The site on this bacterial polymerase nucleotidyl transferase domain-containing protein poses a mixed chemical problem. A helix exposes leucine and isoleucine side chains, while the neighboring strand offers backbone hydrogen bonds amid aspartates. A binder has to cover the greasy surface without leaving the polar groups buried and unpaired.

Target sequence: MRRALAGNLRDRLFRHRDEVRRIVVEYHAADPRVFGSVARDEATESSDVDLLVDFTPEAGLLDEIGLRLALADLLHADVDVVASDTLRGDLRDRILREAVPV

The starting binder is a 123-residue nanobody: EVQLVESGGGLVQPGRSLTLSCAASGFTVSDSDVGWYRQAPGKQRELVAAIIDNIPLYADSVKGRFTISRDNAKNSIYLQMNSLRPEDTALYYCAKIELDRGGSGGGSAKAYWGQGTQVTVSS

Co-folded model of the target and the binder:
Amino acid sequence: MRRALAGNLRDRLFRHRDEVRRIVVEYHAADPRVFGSVARDEATESSDVDLLVDFTPEAGLLDEIGLRLALADLLHADVDVVASDTLRGDLRDRILREAVPV
Amino acid sequence: EVQLVESGGGLVQPGRSLTLSCAASGFTVSDSDVGWYRQAPGKQRELVAAIIDNIPLYADSVKGRFTISRDNAKNSIYLQMNSLRPEDTALYYCAKIELDRGGSGGGSAKAYWGQGTQVTVSS
Repeated sequence: MRRALAGNLRDRLFRHRDEVRRIVVEYHAADPRVFGSVARDEATESSDVDLLVDFTPEAGLLDEIGLRLALADLLHADVDVVASDTLRGDLRDRILREAVPV
Repeated sequence: EVQLVESGGGLVQPGRSLTLSCAASGFTVSDSDVGWYRQAPGKQRELVAAIIDNIPLYADSVKGRFTISRDNAKNSIYLQMNSLRPEDTALYYCAKIELDRGGSGGGSAKAYWGQGTQVTVSS
């Protein structure tokens, strides 16, 4: 659609923030934060959305896959979802430093 | 080219059963991650069952009632739906799921699906 093709990816993410938060909860996750090029406001139309979330203990592999698919459908972009508890060391520090709450 | 053709939907009474079928071409079902989505009126499409790395997985809303399976000889995917409820009313899509597991514990996913088959659970 014309709007999706012309939109800034960062703006599109934050326009949908209520829906993103709802979907995240539906898939047993919490605290969505964006990092990477979208967080730095350097994203292009072909950029991935890099999203950091906290999965609850109830979450399983279907929730992880379903969340990625649902967000990609919502945002008309590839969405890379990273679980916060998988991050270690300097990478963790860099991602947390730049991450912006959705 | 990837093609998926769903069939087996219909109108059924609450408590009854249906089996959905999906004929796949352009890929080998046994070598692929596959699943079933549904979309109810006014709702987002949701993944209800999948086989990922040969392990069947189910959404909480259908666990114990739905069973995903595949027939590798027929290159087909099935969804057995038991104890159907009005809340299961939806357009059901068969899907090929592609996972792109990036580094750092992240990843993305894509799905290819067909035109869907309607399931309506009503008195």

Numbering runs sequentially along each chain rather than following an antibody scheme. Every structure here is modelled, and every effect on binding is judged from a computed score, not measured.

At the start, binder Leu47, Ile52, Leu57 and Leu99 cover the patch formed by target Leu61, Leu62 and Ile65, and binder Tyr37 and Ala109 rest on target Leu69. In CDR3, the backbone of binder Gly107 hydrogen-bonds to target Arg68, Asp80 and the Val81 backbone.

## Mutant 1

Changing leucine 57 to asparagine in CDR2 gives a better predicted binder. The leucine lies against target Leu61 and Leu62, whereas asparagine keeps only Leu62; elsewhere, binder Ala111 meets target Leu69. A large hydrophobe seems unnecessary here, and this mutant becomes the baseline.

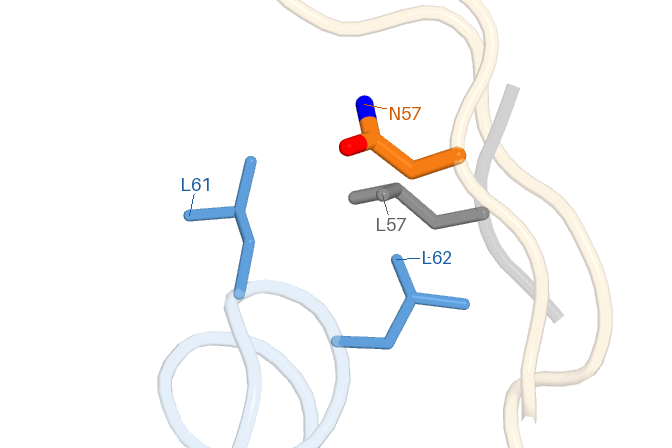
Leucine 57 (gray) to asparagine (orange), with target Leu61 and Leu62 (blue). Here and below, any dashes link polar atoms that lie close in one sampled model; the discussion ignores those that don't recur across predictions.

## Mutant 2

Alanine 109 to arginine in CDR3 is predicted to be severely damaging. The alanine methyl sits against target Arg68 and Leu69, and the mutant cannot be placed reliably. A long cation probably suffers both crowding and repulsion beside that target arginine.

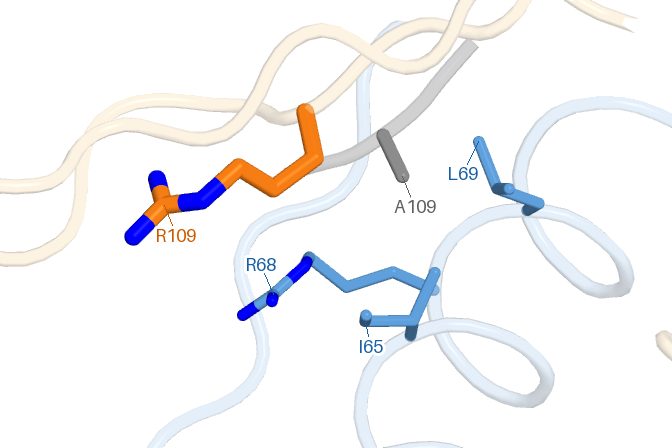
Alanine 109 to arginine, with target Ile65, Arg68 and Leu69.

## Mutant 3

Glycine 106 to tryptophan in CDR3 scores about level with the baseline. Glycine only grazes the target, while tryptophan lies against target Leu61, Glu64 and Arg68 and bonds to Arg68 through its backbone. Binder Gly107 loses its bond to target Asp80, perhaps offsetting the added packing. Glycine stays.

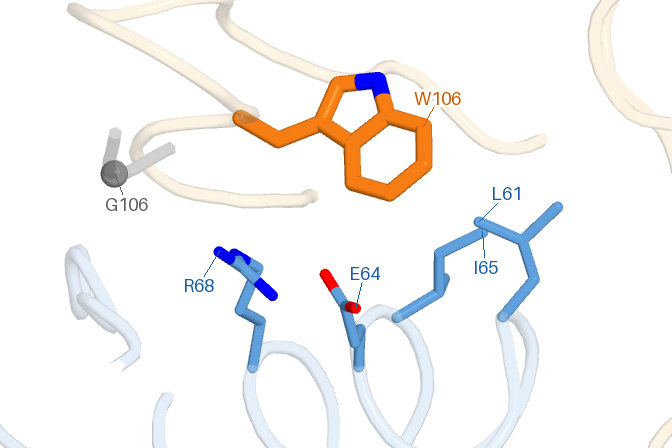
Glycine 106 to tryptophan near target Leu61, Glu64 and Arg68, with the old binder laid onto the new pose.

## Mutant 4

Serine 108 to proline in CDR3 is a predicted loss. Proline presses on target Asp78 and Asp80, where serine makes little contact, but binder Gly107 loses its pairing with target Val81, and binder Leu47 leaves target Ile65. The rigid ring may bend the loop away from the strand.

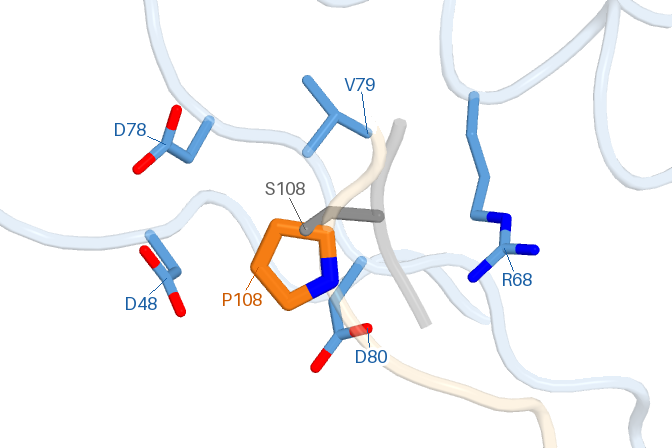
Serine 108 to proline, with target Asp78, Val79 and Asp80.

## Mutant 5

Tyrosine 58 to tryptophan, glycine 107 to isoleucine and alanine 109 to tyrosine together give a far poorer predicted binder. No dependable complex emerges. Binder Tyr58 only skims target Leu62 in the baseline, so crowding at the more engaged positions 107 and 109 is plausible, though no replacement is isolated.

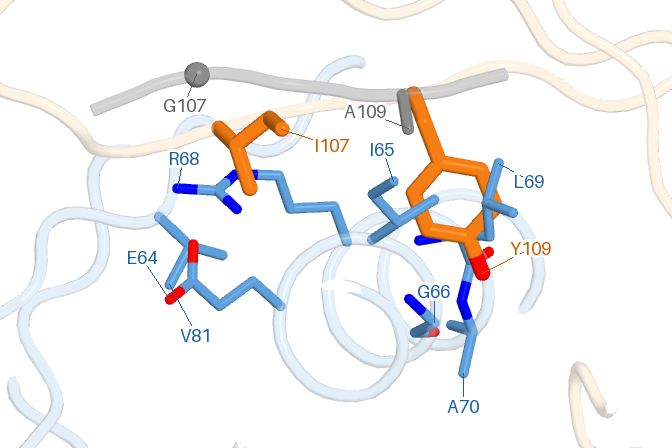
Glycine 107 to isoleucine and alanine 109 to tyrosine, laid onto the earlier pose near target Ile65, Arg68 and Leu69.

## Mutant 6

Isoleucine 52 to tyrosine in CDR2 is far inferior by the score. Isoleucine nests against target Leu61 and Ile65; with tyrosine, the binder's placement is uncertain. This aliphatic patch probably lacks room for a long ring with a polar tip.

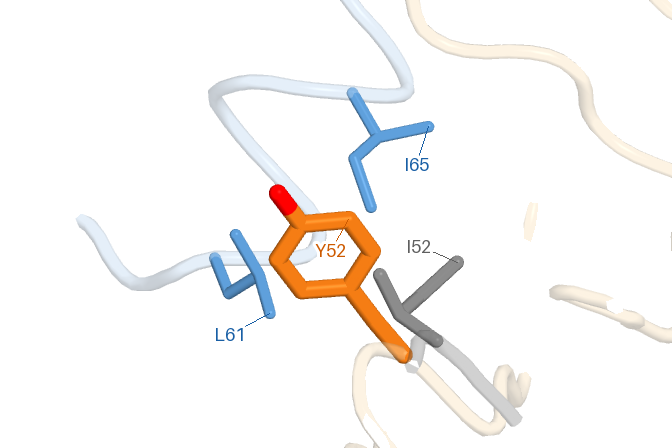
Isoleucine 52 to tyrosine, with target Leu61 and Ile65.

## Mutant 7

Glycine 107 to tyrosine brings a large predicted gain. The backbone bonds to target Arg68, Asp80 and Val81 persist, while the new side chain lies along Arg68 and hydrogen-bonds to target Glu64. Binder Ser104 also reaches target Phe35. The ring appears to add packing without disturbing the strand pairing, and Tyr107 joins the baseline.

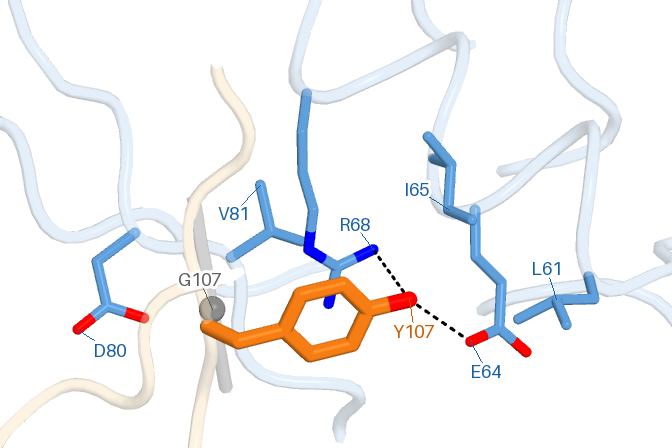
Glycine 107 to tyrosine, with target Glu64, Arg68, Asp80 and Val81.

## Mutant 8

Combining asparagine 57 to tyrosine, serine 104 to alanine and tyrosine 107 to glycine is predicted to be very damaging. Position 57 touches target Leu61 and Leu62 before and after, Ala104 gives up target Phe35, and Gly107 retains only backbone bonds. Removing the ring at 107 reverses the previous gain and likely contributes, though the other replacements may too.

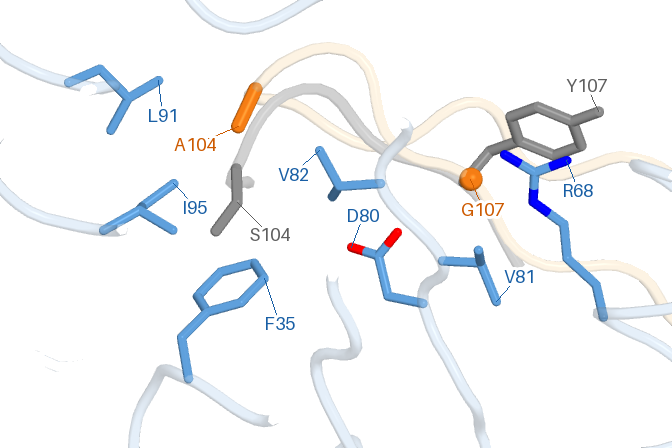
Tyrosine 107 to glycine and serine 104 to alanine, with target Phe35, Arg68 and Val81.

## Mutant 9

Asparagine 57 to leucine, isoleucine 97 to glutamine and serine 104 to phenylalanine produce a large predicted loss. In the baseline, these residues respectively meet target Leu61 and Leu62, brush Ile65 and contact Phe35. The mutant has no trustworthy pose, so contacts cannot identify the cause.

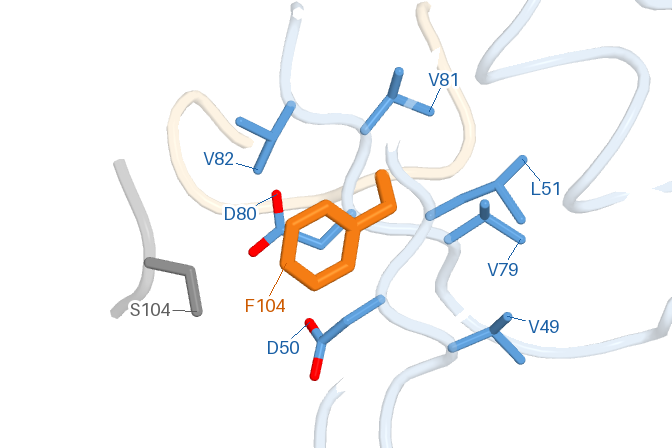
Serine 104 to phenylalanine, laid onto the earlier pose near target Asp50, Asp80 and Val82.

## Mutant 10

Tyrosine 107 to leucine makes a much poorer predicted binder. Leucine preserves the backbone bonds and still touches target Arg68, but cannot hydrogen-bond to target Glu64. Binder Gln44 gains contact with target Ile23. Hydrophobic bulk at 107 seems insufficient, pointing to tyrosine's flat ring, its hydroxyl or both.

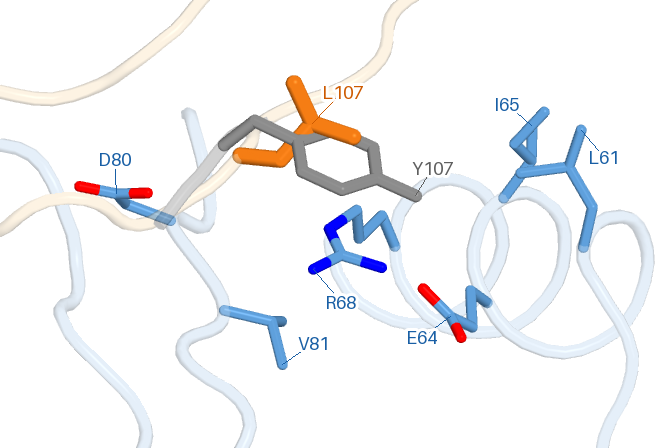
Tyrosine 107 to leucine, with target Glu64, Arg68 and Val81.

## Mutant 11

Asparagine 57 to threonine is predicted to be tolerated, with little change. Threonine holds target Leu62 and lets go of Leu61, suggesting that either small polar residue serves. The baseline keeps asparagine.

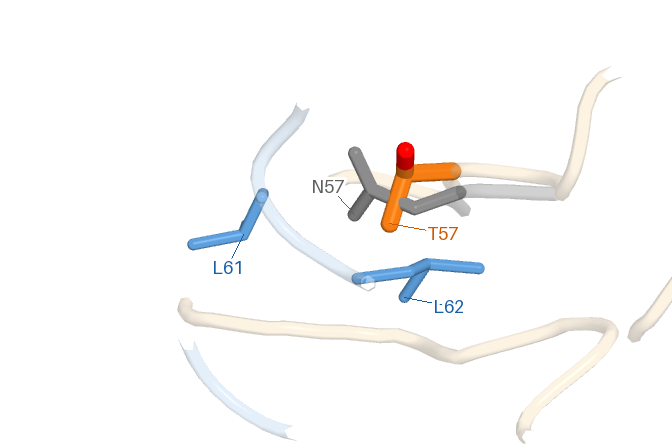
Asparagine 57 to threonine, with target Leu61 and Leu62.

## Mutant 12

Leucine 99 to phenylalanine, glycine 102 to lysine and glycine 103 to serine, all in CDR3, are jointly superior by the score. Phenylalanine inherits the contact with target Ile65, and Ser103 remains peripheral. Lysine, unlike glycine, forms salt bridges with target Asp48 and Asp78 and leans on Asp80.

Binder Ser104 and Ser108 gain hydrogen bonds to target Asp80 and Asp78, respectively, although binder Asp100 now approaches that same Asp78 and binder Tyr107 loses its bond to target Glu64. Charge complementarity is a plausible explanation, but lysine is not tested alone. All three replacements enter the baseline.

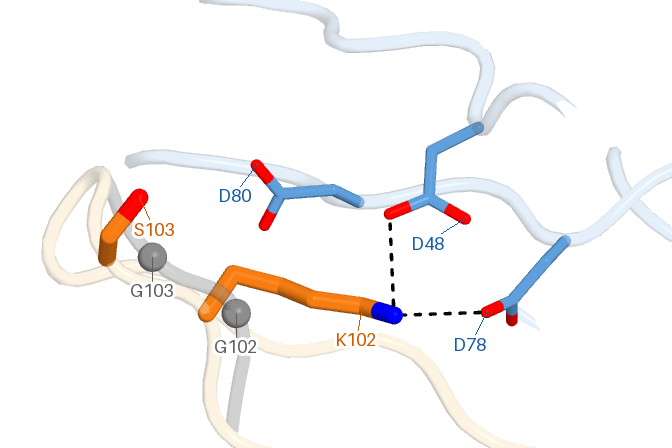
Glycine 102 to lysine and glycine 103 to serine, with target Asp48, Asp78 and Asp80.

## Mutant 13

Tyrosine 107 to glycine, now alone, is a large predicted loss. The backbone bonds survive, but the ring's packing against target Arg68 disappears. Binder Phe99 spreads onto target Leu61 and Arg68, binder Lys102 swaps target Asp78 for Asp80 as a salt-bridge partner, and binder Arg45 loses its bond to target Tyr27. Since the baseline already lacks the bond to target Glu64, the ring itself probably matters.

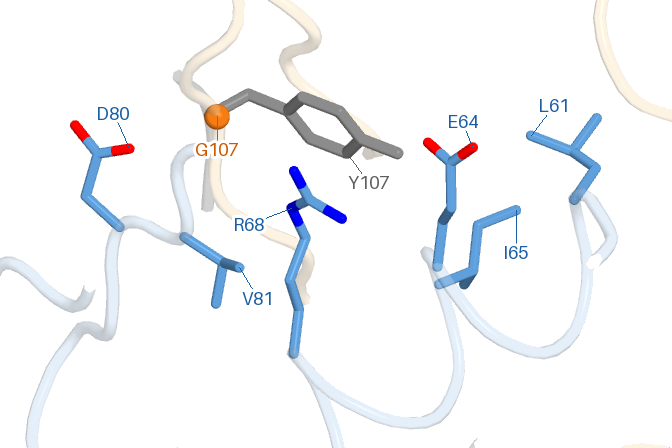
Tyrosine 107 to glycine, with target Glu64, Arg68 and Asp80.

## Mutant 14

Aspartate 100 to arginine leaves the score essentially unchanged. The like-charge pairing with target Asp78 disappears, but arginine hardly reaches that residue. The repulsion may be cheap because water screens it, and aspartate stays.

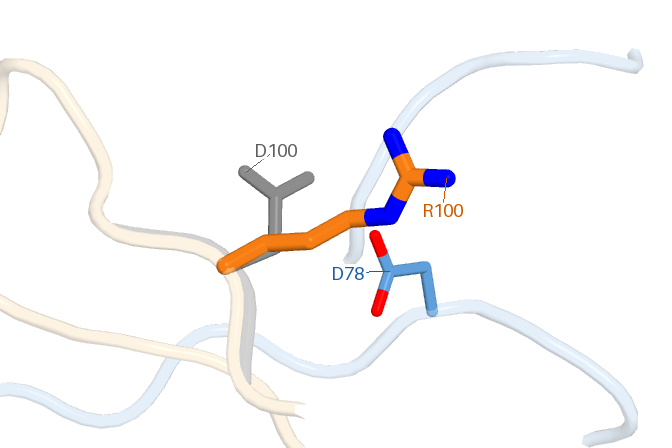
Aspartate 100 to arginine, with target Asp78.

## Mutant 15

Serine 104 to glutamate, serine 108 to leucine and lysine 110 to phenylalanine are together far inferior by the score. The serines' bonds to target Asp80 and Asp78 vanish, as does contact with target Phe35, while position 110 stays marginal. Binder Lys102 loses its bridge to target Asp78, and binder Tyr107 its pairing with target Val81. Added bulk and negative charge may unseat the loop from this acidic stretch.

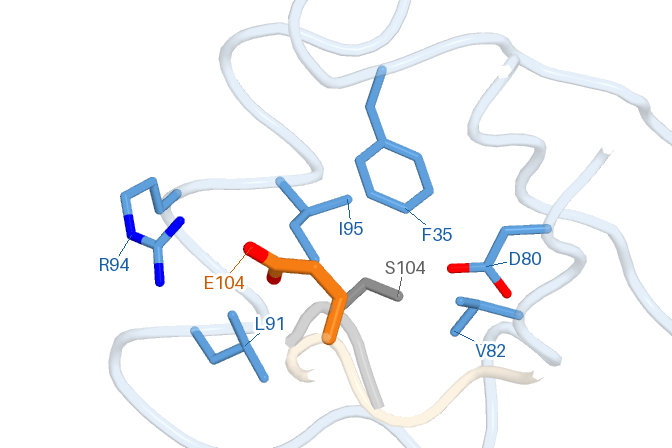
Serine 104 to glutamate, with target Phe35, Asp80, Val82 and Leu91.

## Mutant 16

Glycine 106 to tyrosine, tyrosine 107 to glutamate and alanine 111 to valine yield a much poorer predicted binder. The pose changes: binder Tyr106 meets target Glu26, binder Glu107 leaves the strand to sit near the like-charged target Asp73, and position 111 loses target Leu69. This rearrangement obscures the individual effects.

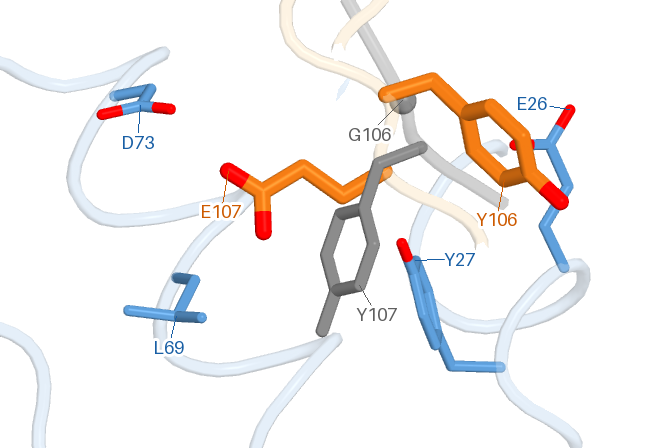
Glycine 106 to tyrosine and tyrosine 107 to glutamate near target Glu26 and Asp73, with the old binder laid onto the new pose.

## Mutant 17

Alanine 109 to valine is predicted to be roughly neutral. Valine keeps target Arg68 and Leu69 and adds Ile65, and binder Tyr107 regains its bond to target Glu64. There seems to be room for a slightly larger hydrophobe but no reward, so alanine remains.

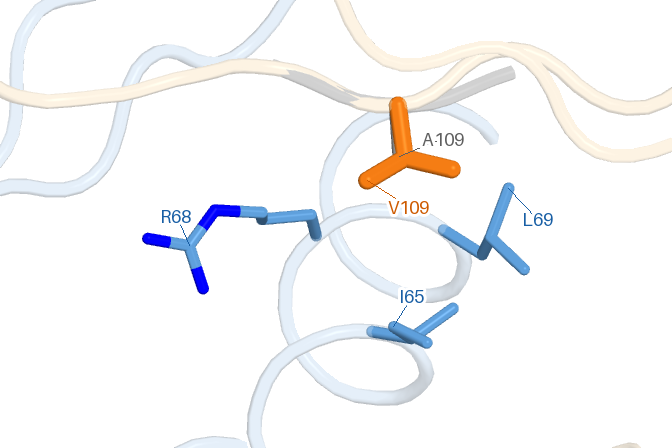
Alanine 109 to valine, with target Ile65, Arg68 and Leu69.

## Mutant 18

Phenylalanine 99 to tryptophan, lysine 102 to tyrosine and serine 104 to valine are predicted to be highly damaging together. No convincing arrangement is found. The mutant lacks the charge that pairs with target Asp48 and Asp78 and the serine that bonds to Asp80, and it enlarges the ring facing Ile65. Any of these could contribute.

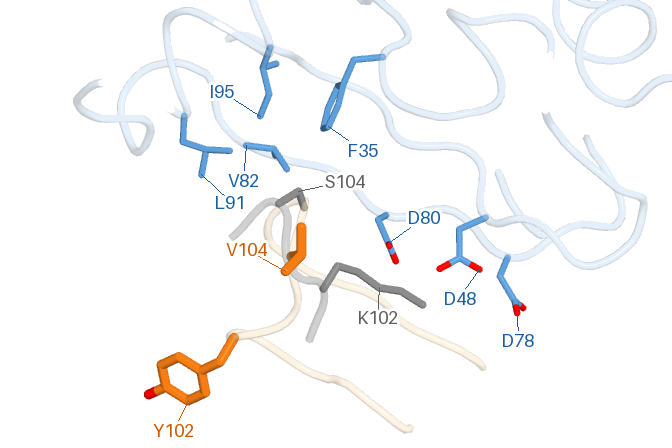
Lysine 102 to tyrosine and serine 104 to valine, with target Phe35, Asp48, Asp78 and Asp80.

## What the predictions favor

Mutant 12 is the best design overall, a far better predicted binder than the start, with a confidently modelled interface. It carries Asn57, Phe99, Lys102, Ser103 and Tyr107.

Final sequence: EVQLVESGGGLVQPGRSLTLSCAASGFTVSDSDVGWYRQAPGKQRELVAAIIDNIPNYADSVKGRFTISRDNAKNSIYLQMNSLRPEDTALYYCAKIEFDRKSSGGYSAKAYWGQGTQVTVSS

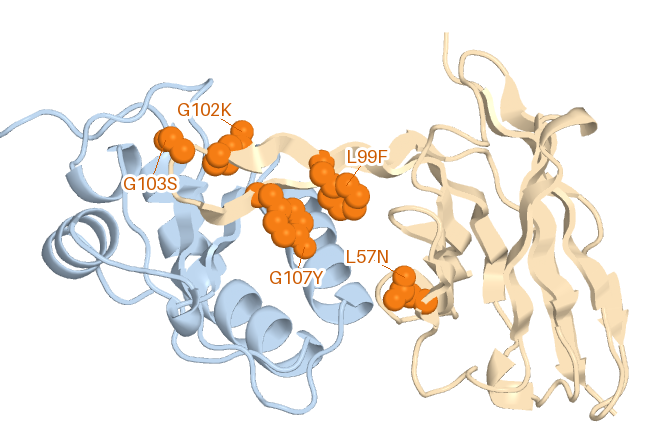
The final complex, with the target pale blue, the binder pale orange and side chains that differ from the start as orange spheres.

The predictions most clearly favor tyrosine at binder position 107, with its ring against target Arg68 and its backbone paired with target Val81. Over the target's hydrophobic helix, they favor binder Ile52, alanine or valine at 109 and a small polar residue at 57, supported by binder Tyr37, Leu47, Phe99 and Ala111. Facing the target's aspartates, they favor binder Lys102 with serines at 104 and 108, although that evidence comes mostly from combined replacements.

They disfavor tyrosine at binder position 52, arginine at 109, proline at 108, and glycine or leucine at 107. Extra contact alone brings no dependable predicted gain, so added bulk is best avoided wherever it pulls the CDR3 backbone off the target strand.